# Editing a minibinder against a Halobellus winged helix-turn-helix regulator

A glutamate sits at the edge of a hydrophobic patch on this target, a winged helix-turn-helix transcriptional regulator from Halobellus. Around the patch lie an arginine-bearing helix and a pair of strands joined by a loop.

Target sequence: MNILLGNRTHVIERIENEVEMLERHLRVLRLVIRNEPIGIVQLADELSIPDHKVRYSLRVLEEEGLIEPTDRGATTTDDLRTYLNGANDRIDGLRERVGALAIGGGSGDRDNAATADTRASEP

Starting binder, 65 residues: SREEEAEEYFEEHKEEFKGMTEEEVEKFINDQELEAAEEENAENANENWLFFSTLRKKIKKLKSQ

In silico complex, binder last:
């Protein structure tokens, strides 16, 4: 399978979609942290997104153990701080890895010789 | 409470859940949650979420034993 011709575009697009979903989940989480307990309808209103997207994000966050439902809405769990410390470090690492990616043409303007050396060695 | 209602529902249907595959359970619960969502408002949306969250946890524990 030649991933570099067609599937590379699909791979990058899939990653972009996952980042967009992560962004929504984190926006929901931040509002729960600031306003707990907070309900689905208020979250949807604050974020200007449909209730079903909020419900999906809440389910993801609950499955990861970061929030829990109550009759008054979402609240955070005792595990939140520990999880976020690990997650933030991983996100920082991903930022560095993504920033180092180049496939020849994209940064071909070559303002810096060190950058050019890095690109010559990849697929 | 909605947690107690979910626990009662689970116990009442426990043998049915034992006889279902994980796929059948997921479809059943998702269908029930969708039906409840058709009549949701600000007050009962959180209660429905709590009910189905509790029910899913009980079934997951049952299936892992």
């Amino acid at each position: 399978m030649n991933i570099l011709l067609g599937n590379r575009t699909h791979v990058i697009e899939r990653i972009e979609n996952e980042v967009e979903m992560l962004e929504r989940h984190l926006r929901v989480l931040r509002l729960v942290i600031r306003n707990e307990p907070i309900g689905i309808v208020q979250l949807a209103d604050e974020l200007s997104i449909p209730d079903h997207k909020v419900r999906y994000s809440l389910r993801v966050l609950e499955e990861e153990g970061l929030i829990e439902p109550t009759d008054r809405g979402a609240t955070t769990t005792d595990d939140l701080r520990t999880y976020l410390n690990g997650a933030n470090d991983r996100i920082d690492g991903l930022r560095e890895r993504v920033g180092a990616l180049a496939i020849g043409g994209g940064s071909g303007d070559r303002d810096n010789a060190a950058t050019a050396d890095t690109r010559a060695s990849e697929p | 409470s909605r947690e107690e209602e979910a626990e009662e529902y689970f116990e009442e249907h426990k043998e049915e859940f034992k006889g279902m595959t994980e796929e059948e359970v997921e479809k059943f619960i998702n269908d029930q949650e969708l039906e409840a969502a058709e009549e949701e408002n600000a007050e009962n949306a959180n209660e429905n979420w709590l009910f189905f969250s509790t029910l899913r946890k009980k079934i997951k524990k049952l299936k892992s034993q």

That glutamate is the target's E62. The binder's third helix lies across the patch beside it, with W49 at the center. All structures and outcomes here are computed predictions, not measurements. Each mutant is compared with the baseline, the best design so far.

## L34->D/N46->D

Binder L34 has no steady target contact, while N46 hydrogen-bonds to the backbone of target I40 and rests on G73. What happens when both become aspartate?

Result: A predicted gain, and this mutant becomes the baseline. D46 keeps its predecessor's contacts and adds target G39, while D34 makes no steady contact. Aspartate's short side chain may suit this glycine-lined spot, but neither edit can be credited alone.

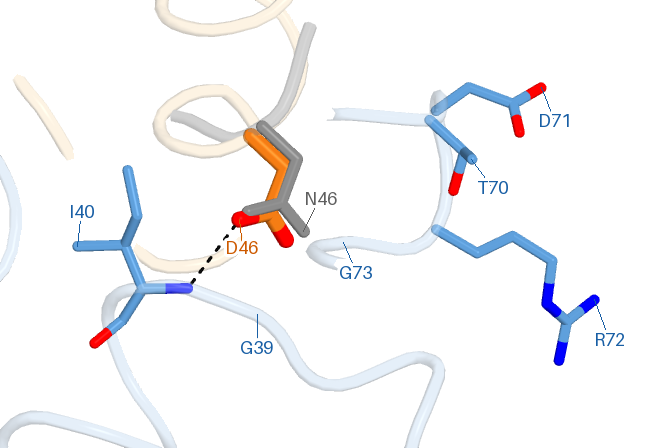
N46->D near target G39, I40 and G73, with the old side chain gray, the new one orange and target residues blue. Throughout, dashed lines are the polar contacts of just the one model drawn; a bond that most other predictions lack is treated as absent in the text.

## D46->E/K60->T

Binder D46 lies against target G39, I40 and G73, and K60 has no steady partner. Does it matter if the acid grows by one carbon and the lysine becomes threonine?

Result: The predicted loss is large, with no reliable placement on the target. Glutamate may be too long to fit close to the target's backbone, though T60 could contribute.

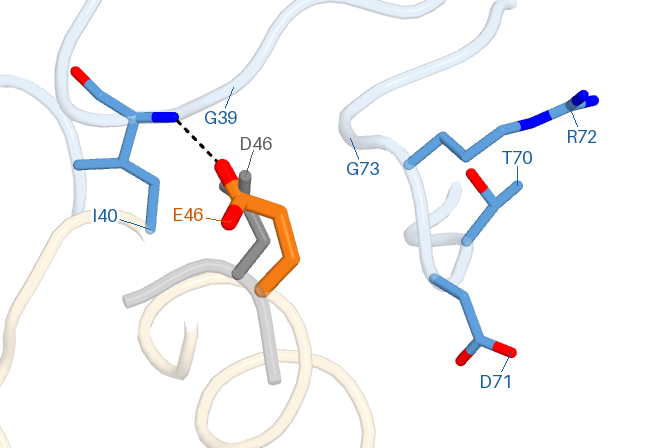
D46->E beside target G39, I40 and G73.

## E26->Q/D46->R

Binder E26 makes no lasting target contact. How does glutamine there fare alongside arginine in place of D46, the partner of target I40's backbone?

Result: Another large predicted loss, again without a trustworthy pose. Longer residues of either charge have now fared poorly at 46, suggesting that size matters, although each came with a second edit.

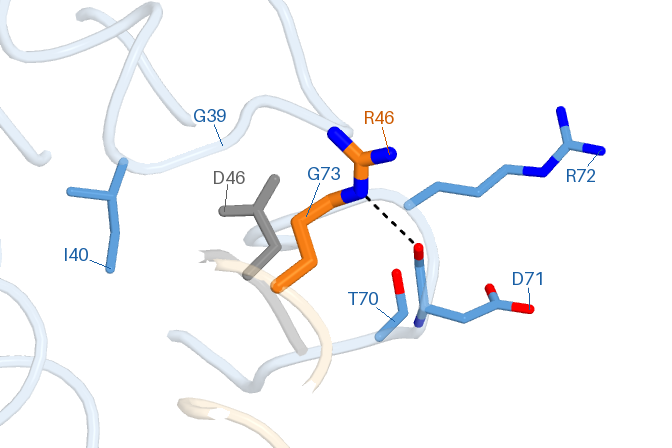
D46->R beside target G39, I40 and G73.

## E26->D/D31->E

Neither E26 nor D31, both in the binder's second helix, steadily touches the target. What does exchanging their acids do?

Result: The prediction is essentially unchanged, and the baseline stays. Both new residues keep their charge and remain off the interface, which probably explains the indifference.

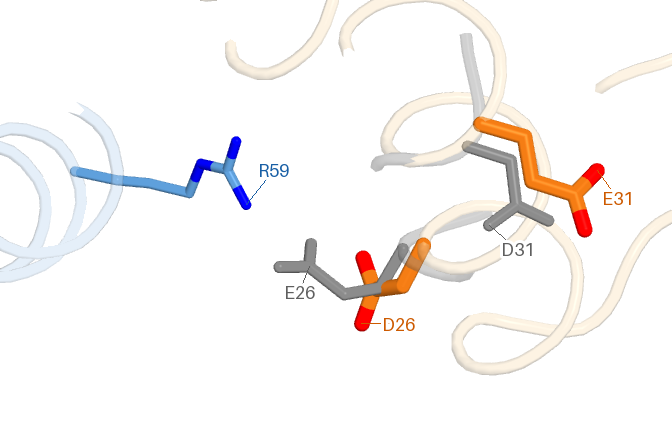
E26->D/D31->E, shown with target R59.

## E26->N/A42->G

Binder E26 has no steady partner, while A42, in the loop before the third helix, leans on target V41. What follows from neutralizing one and trimming the other?

Result: This brings a predicted gain, and both edits are carried forward. N26 stays out of contact, and G42 only grazes target V41 and D51. Binder L50 picks up packing on target T70, while binder E40 loses its salt bridge to R55. A more flexible loop might let the helices settle differently, but the edits are not tested separately.

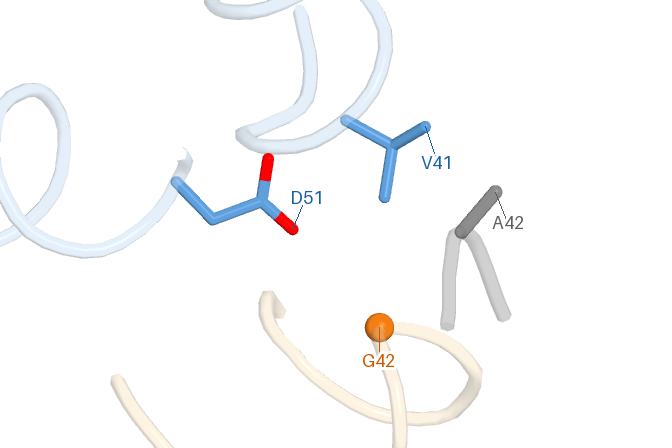
A42->G near target V41 and D51, with the old binder laid onto the new pose.

## K63->L

K63, near the end of the binder's third helix, has no steady target contact. Does leucine make a difference?

Result: A large predicted gain makes this the new baseline. L63 has no steady contact either. Elsewhere, binder E33 replaces A37 in packing against target R55. The contacts do not explain a gain this large.

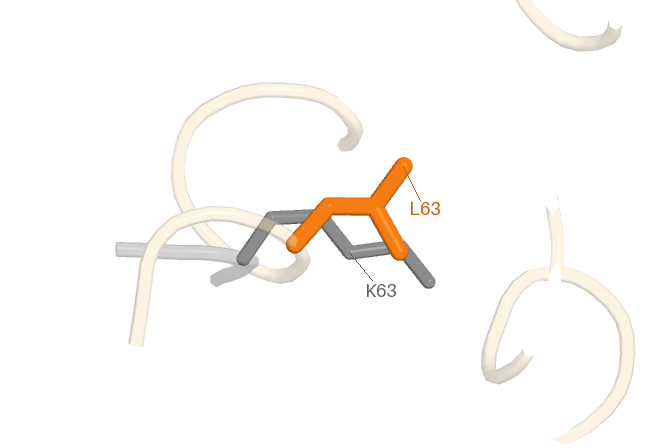
K63->L, with no target residue close enough to draw.

## W49->N/R56->T

Binder W49 packs against target I40, L58, E62, I67, E68, P69 and A74, and hydrogen-bonds to E62. Binder R56 sits near the like-charged target R59. How do smaller polar residues fare at both?

Result: The mutant takes a large predicted loss and finds no dependable pose. Asparagine probably leaves the hydrophobic patch uncovered, outweighing any relief of repulsion at 56.

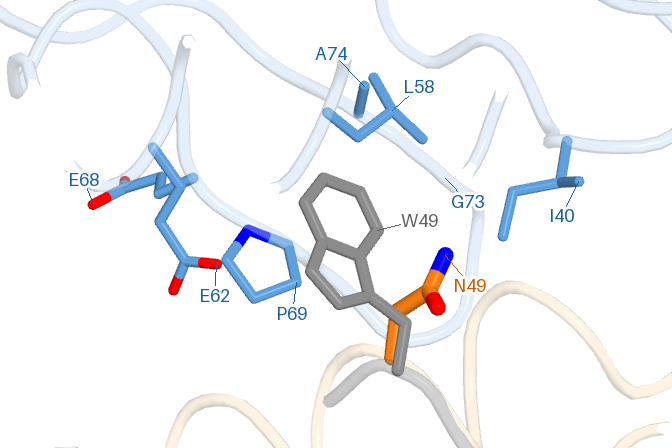
W49->N laid onto the earlier pose, among target I40, L58, E62 and P69.

## R56->Q/K57->F

Binder R56 is close to target R59, and K57 just brushes E62. What if both positive charges go?

Result: A large loss is predicted. Q56 makes only faint contact with target E63, and F57 has no steady partner. Removing an apparent repulsion is not enough here; the two charges may have complemented the target's acidic E62 and E63.

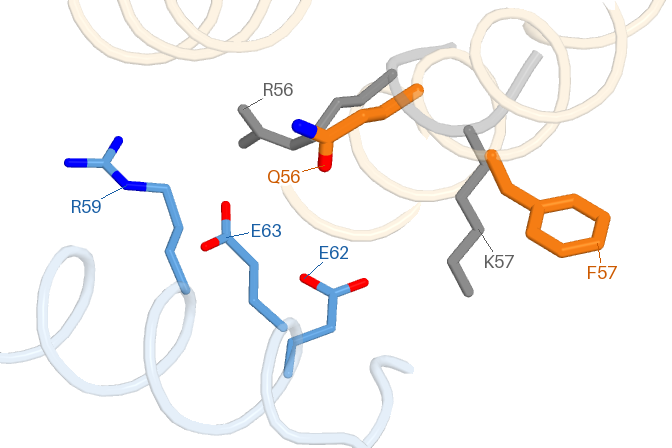
R56->Q/K57->F near target R59, E62 and E63.

## W49->N/K57->R

Binder W49 covers the hydrophobic patch, and K57 lightly touches target E62. How does asparagine at 49 do when paired with arginine at 57?

Result: Again the predicted loss is large and the placement uncertain. Since K57->R is conservative and both W49->N mutants fare alike, the missing tryptophan is the likelier cause.

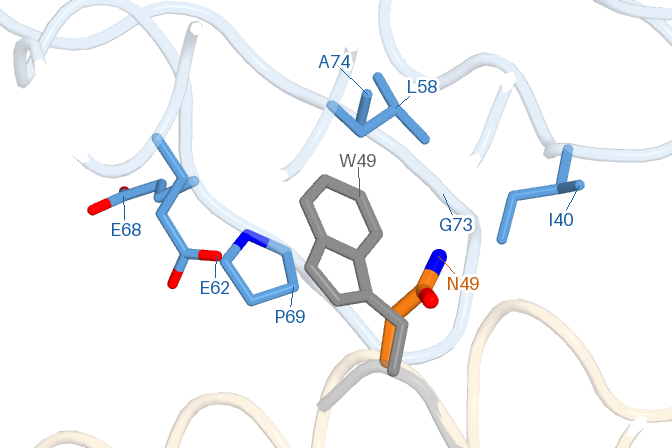
W49->N laid onto the earlier pose, near target I40, L58, E62 and A74.

## E33->R

Binder E33 packs against target R55 and forms a salt bridge with R59. What does reversing its charge do?

Result: It causes a large predicted loss. R33 now sits near target R59, positive against positive. Binder D34, which in the baseline pairs with target R55, loses that bridge, while binder E40 gains one. This arginine-rich face appears to favor acids.

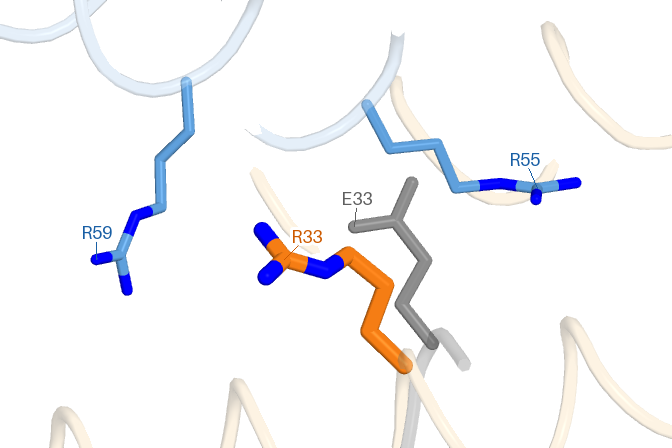
E33->R facing target R55 and R59.

## W49->F

Binder W49 both covers the patch and hydrogen-bonds to target E62. How does another aromatic residue compare?

Result: Phenylalanine gives a large predicted loss, with no convincing pose. Its ring is smaller and lacks the indole NH, so aromatic character alone seems insufficient.

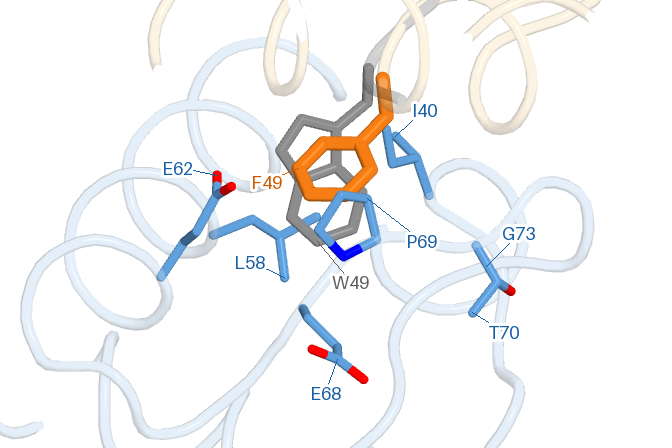
W49->F laid onto the earlier pose, among target I40, L58, E62 and P69.

## S53->W

Binder S53 hydrogen-bonds to target E62 and rests against P69. What happens with tryptophan here?

Result: The binder can no longer be placed with confidence, a large predicted loss. The bulky ring probably crowds a space that serine fits.

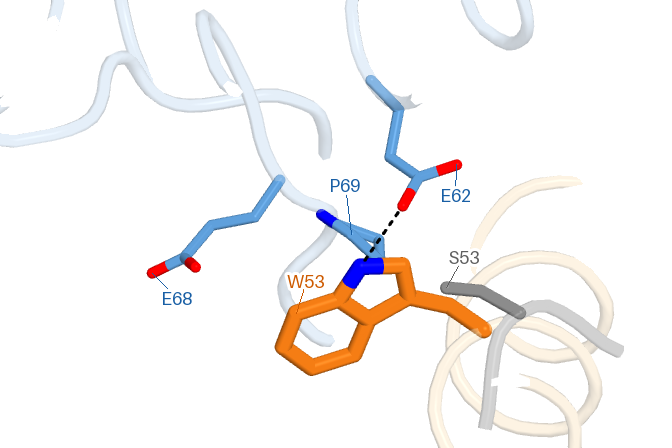
S53->W near target E62, E68 and P69.

## W49->L

Binder W49 reaches from target I40 and L58 across to P69. What does a hydrophobic residue without a ring do there?

Result: The predicted loss is large. The binder adopts a different pose, with L49 against target I33, outside the original patch. Leucine presumably lacks the breadth and hydrogen bond needed to hold the earlier arrangement.

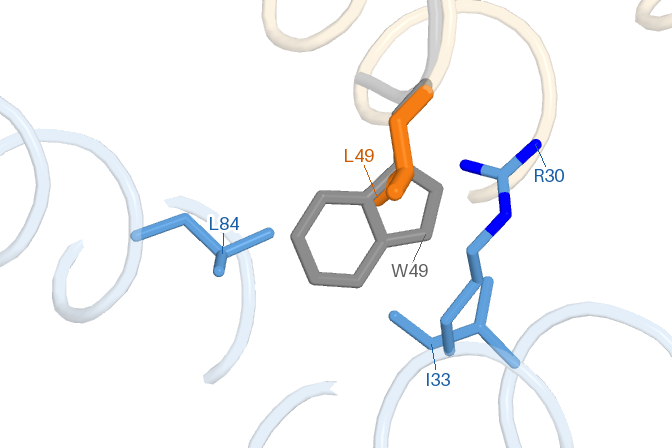
W49->L near target R30, I33 and L84, with the old binder laid onto the new pose.

## E47->I/S53->A

Binder E47 skims target D71, while S53 contacts E62 and P69. How do nonpolar replacements fare?

Result: Together they produce a large predicted loss. I47 packs on target D71, but A53 only brushes E62 and P69, and binder W49 loses contact with E68. The missing serine hydrogen bond is a plausible cause, though I47 may share responsibility.

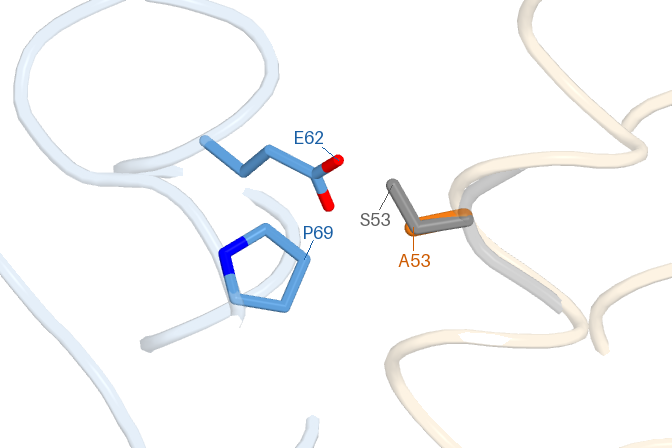
S53->A beside target E62 and P69.

## W49->R/K60->I

Binder W49 spans the patch next to target E62, and in the current baseline K60 forms a salt bridge with target E63. What do arginine and isoleucine make of these roles?

Result: No reliable pose emerges, and the predicted loss is large. Arginine could in principle pair with E62 but is probably a poor cover for the hydrophobic patch. Isoleucine also cannot form the salt bridge.

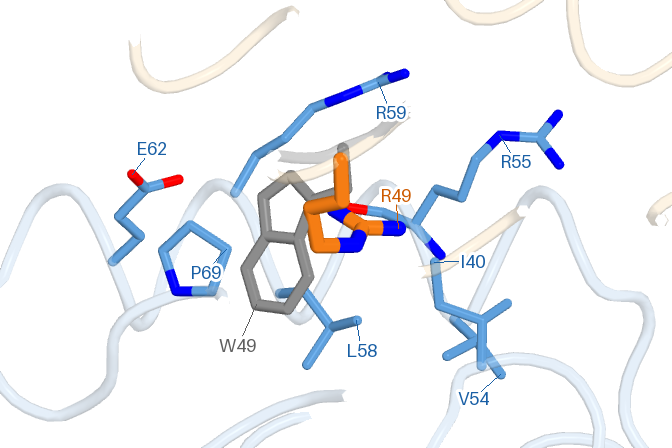
W49->R laid onto the earlier pose, near target I40, L58, R59 and E62.

## D34->S

In the current baseline, binder D34 forms salt bridges with target R55 and R59. What changes with a small neutral residue?

Result: Serine incurs a large predicted loss. S34 has no steady contact, binder N30 loses its packing on target R59, and binder E33 lets go of both arginines. Binder E40 pairs with R55 instead. D34 seems to hold its neighbors in place against the target.

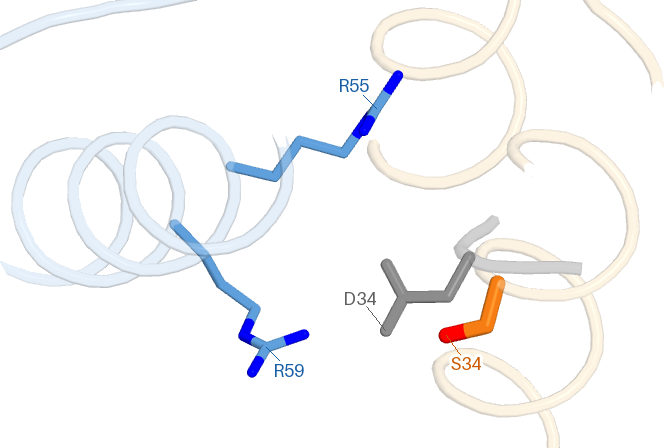
D34->S facing target R55 and R59.

## S53->D

Binder S53 hydrogen-bonds to target E62 and touches P69. How does a short acid compare?

Result: The outcome is a large predicted loss. D53 packs against both target residues but puts negative charge beside E62, and binder W49 loses its hydrogen bond to that glutamate. Repulsion likely disturbs the whole arrangement.

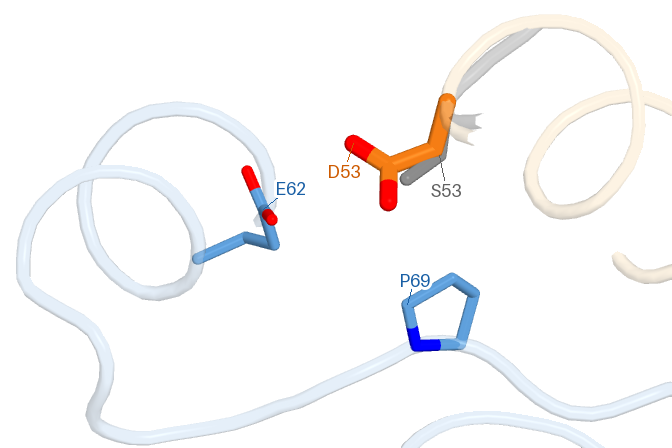
S53->D beside target E62 and P69.

## What this target wants from a binder

The best design carries E26->N/L34->D/A42->G/N46->D/K63->L. It shows a large predicted gain over the start, with a confidently modelled interface.

Final binder: SREEEAEEYFEEHKEEFKGMTEEEVNKFINDQEDEAAEEENGENADENWLFFSTLRKKIKKLLSQ

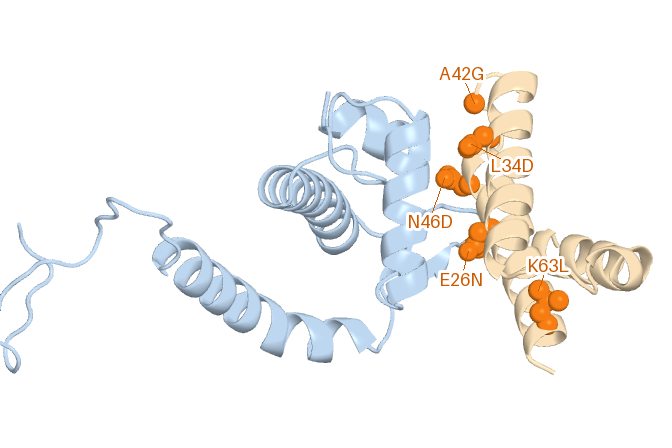
The final complex, with the target pale blue, the binder pale orange and side chains that differ from the start as orange spheres.

The predictions favor tryptophan at binder position 49, covering target I40, L58, I67, P69 and A74 while hydrogen-bonding to E62. Next to it they favor a small, neutral hydrogen-bond donor, S53, sharing that glutamate. Position 46 appears to need a short polar residue, such as aspartate, against the backbone of target I40. Binder A45 and L50 extend the packing onto target I40 and P69 through D71, respectively.

Around this core, the predictions favor complementary charge. Binder E33 and D34, supported by N30, meet target R55 and R59, while binder K60 pairs with target E63. Leucine at binder position 63 is also favored, for reasons the contacts leave open.

The models argue against replacing binder W49, lengthening residue 46, putting bulk or negative charge at 53, reversing the charge at 33 or removing it at 34, and stripping the positive charges from 56 and 57 together.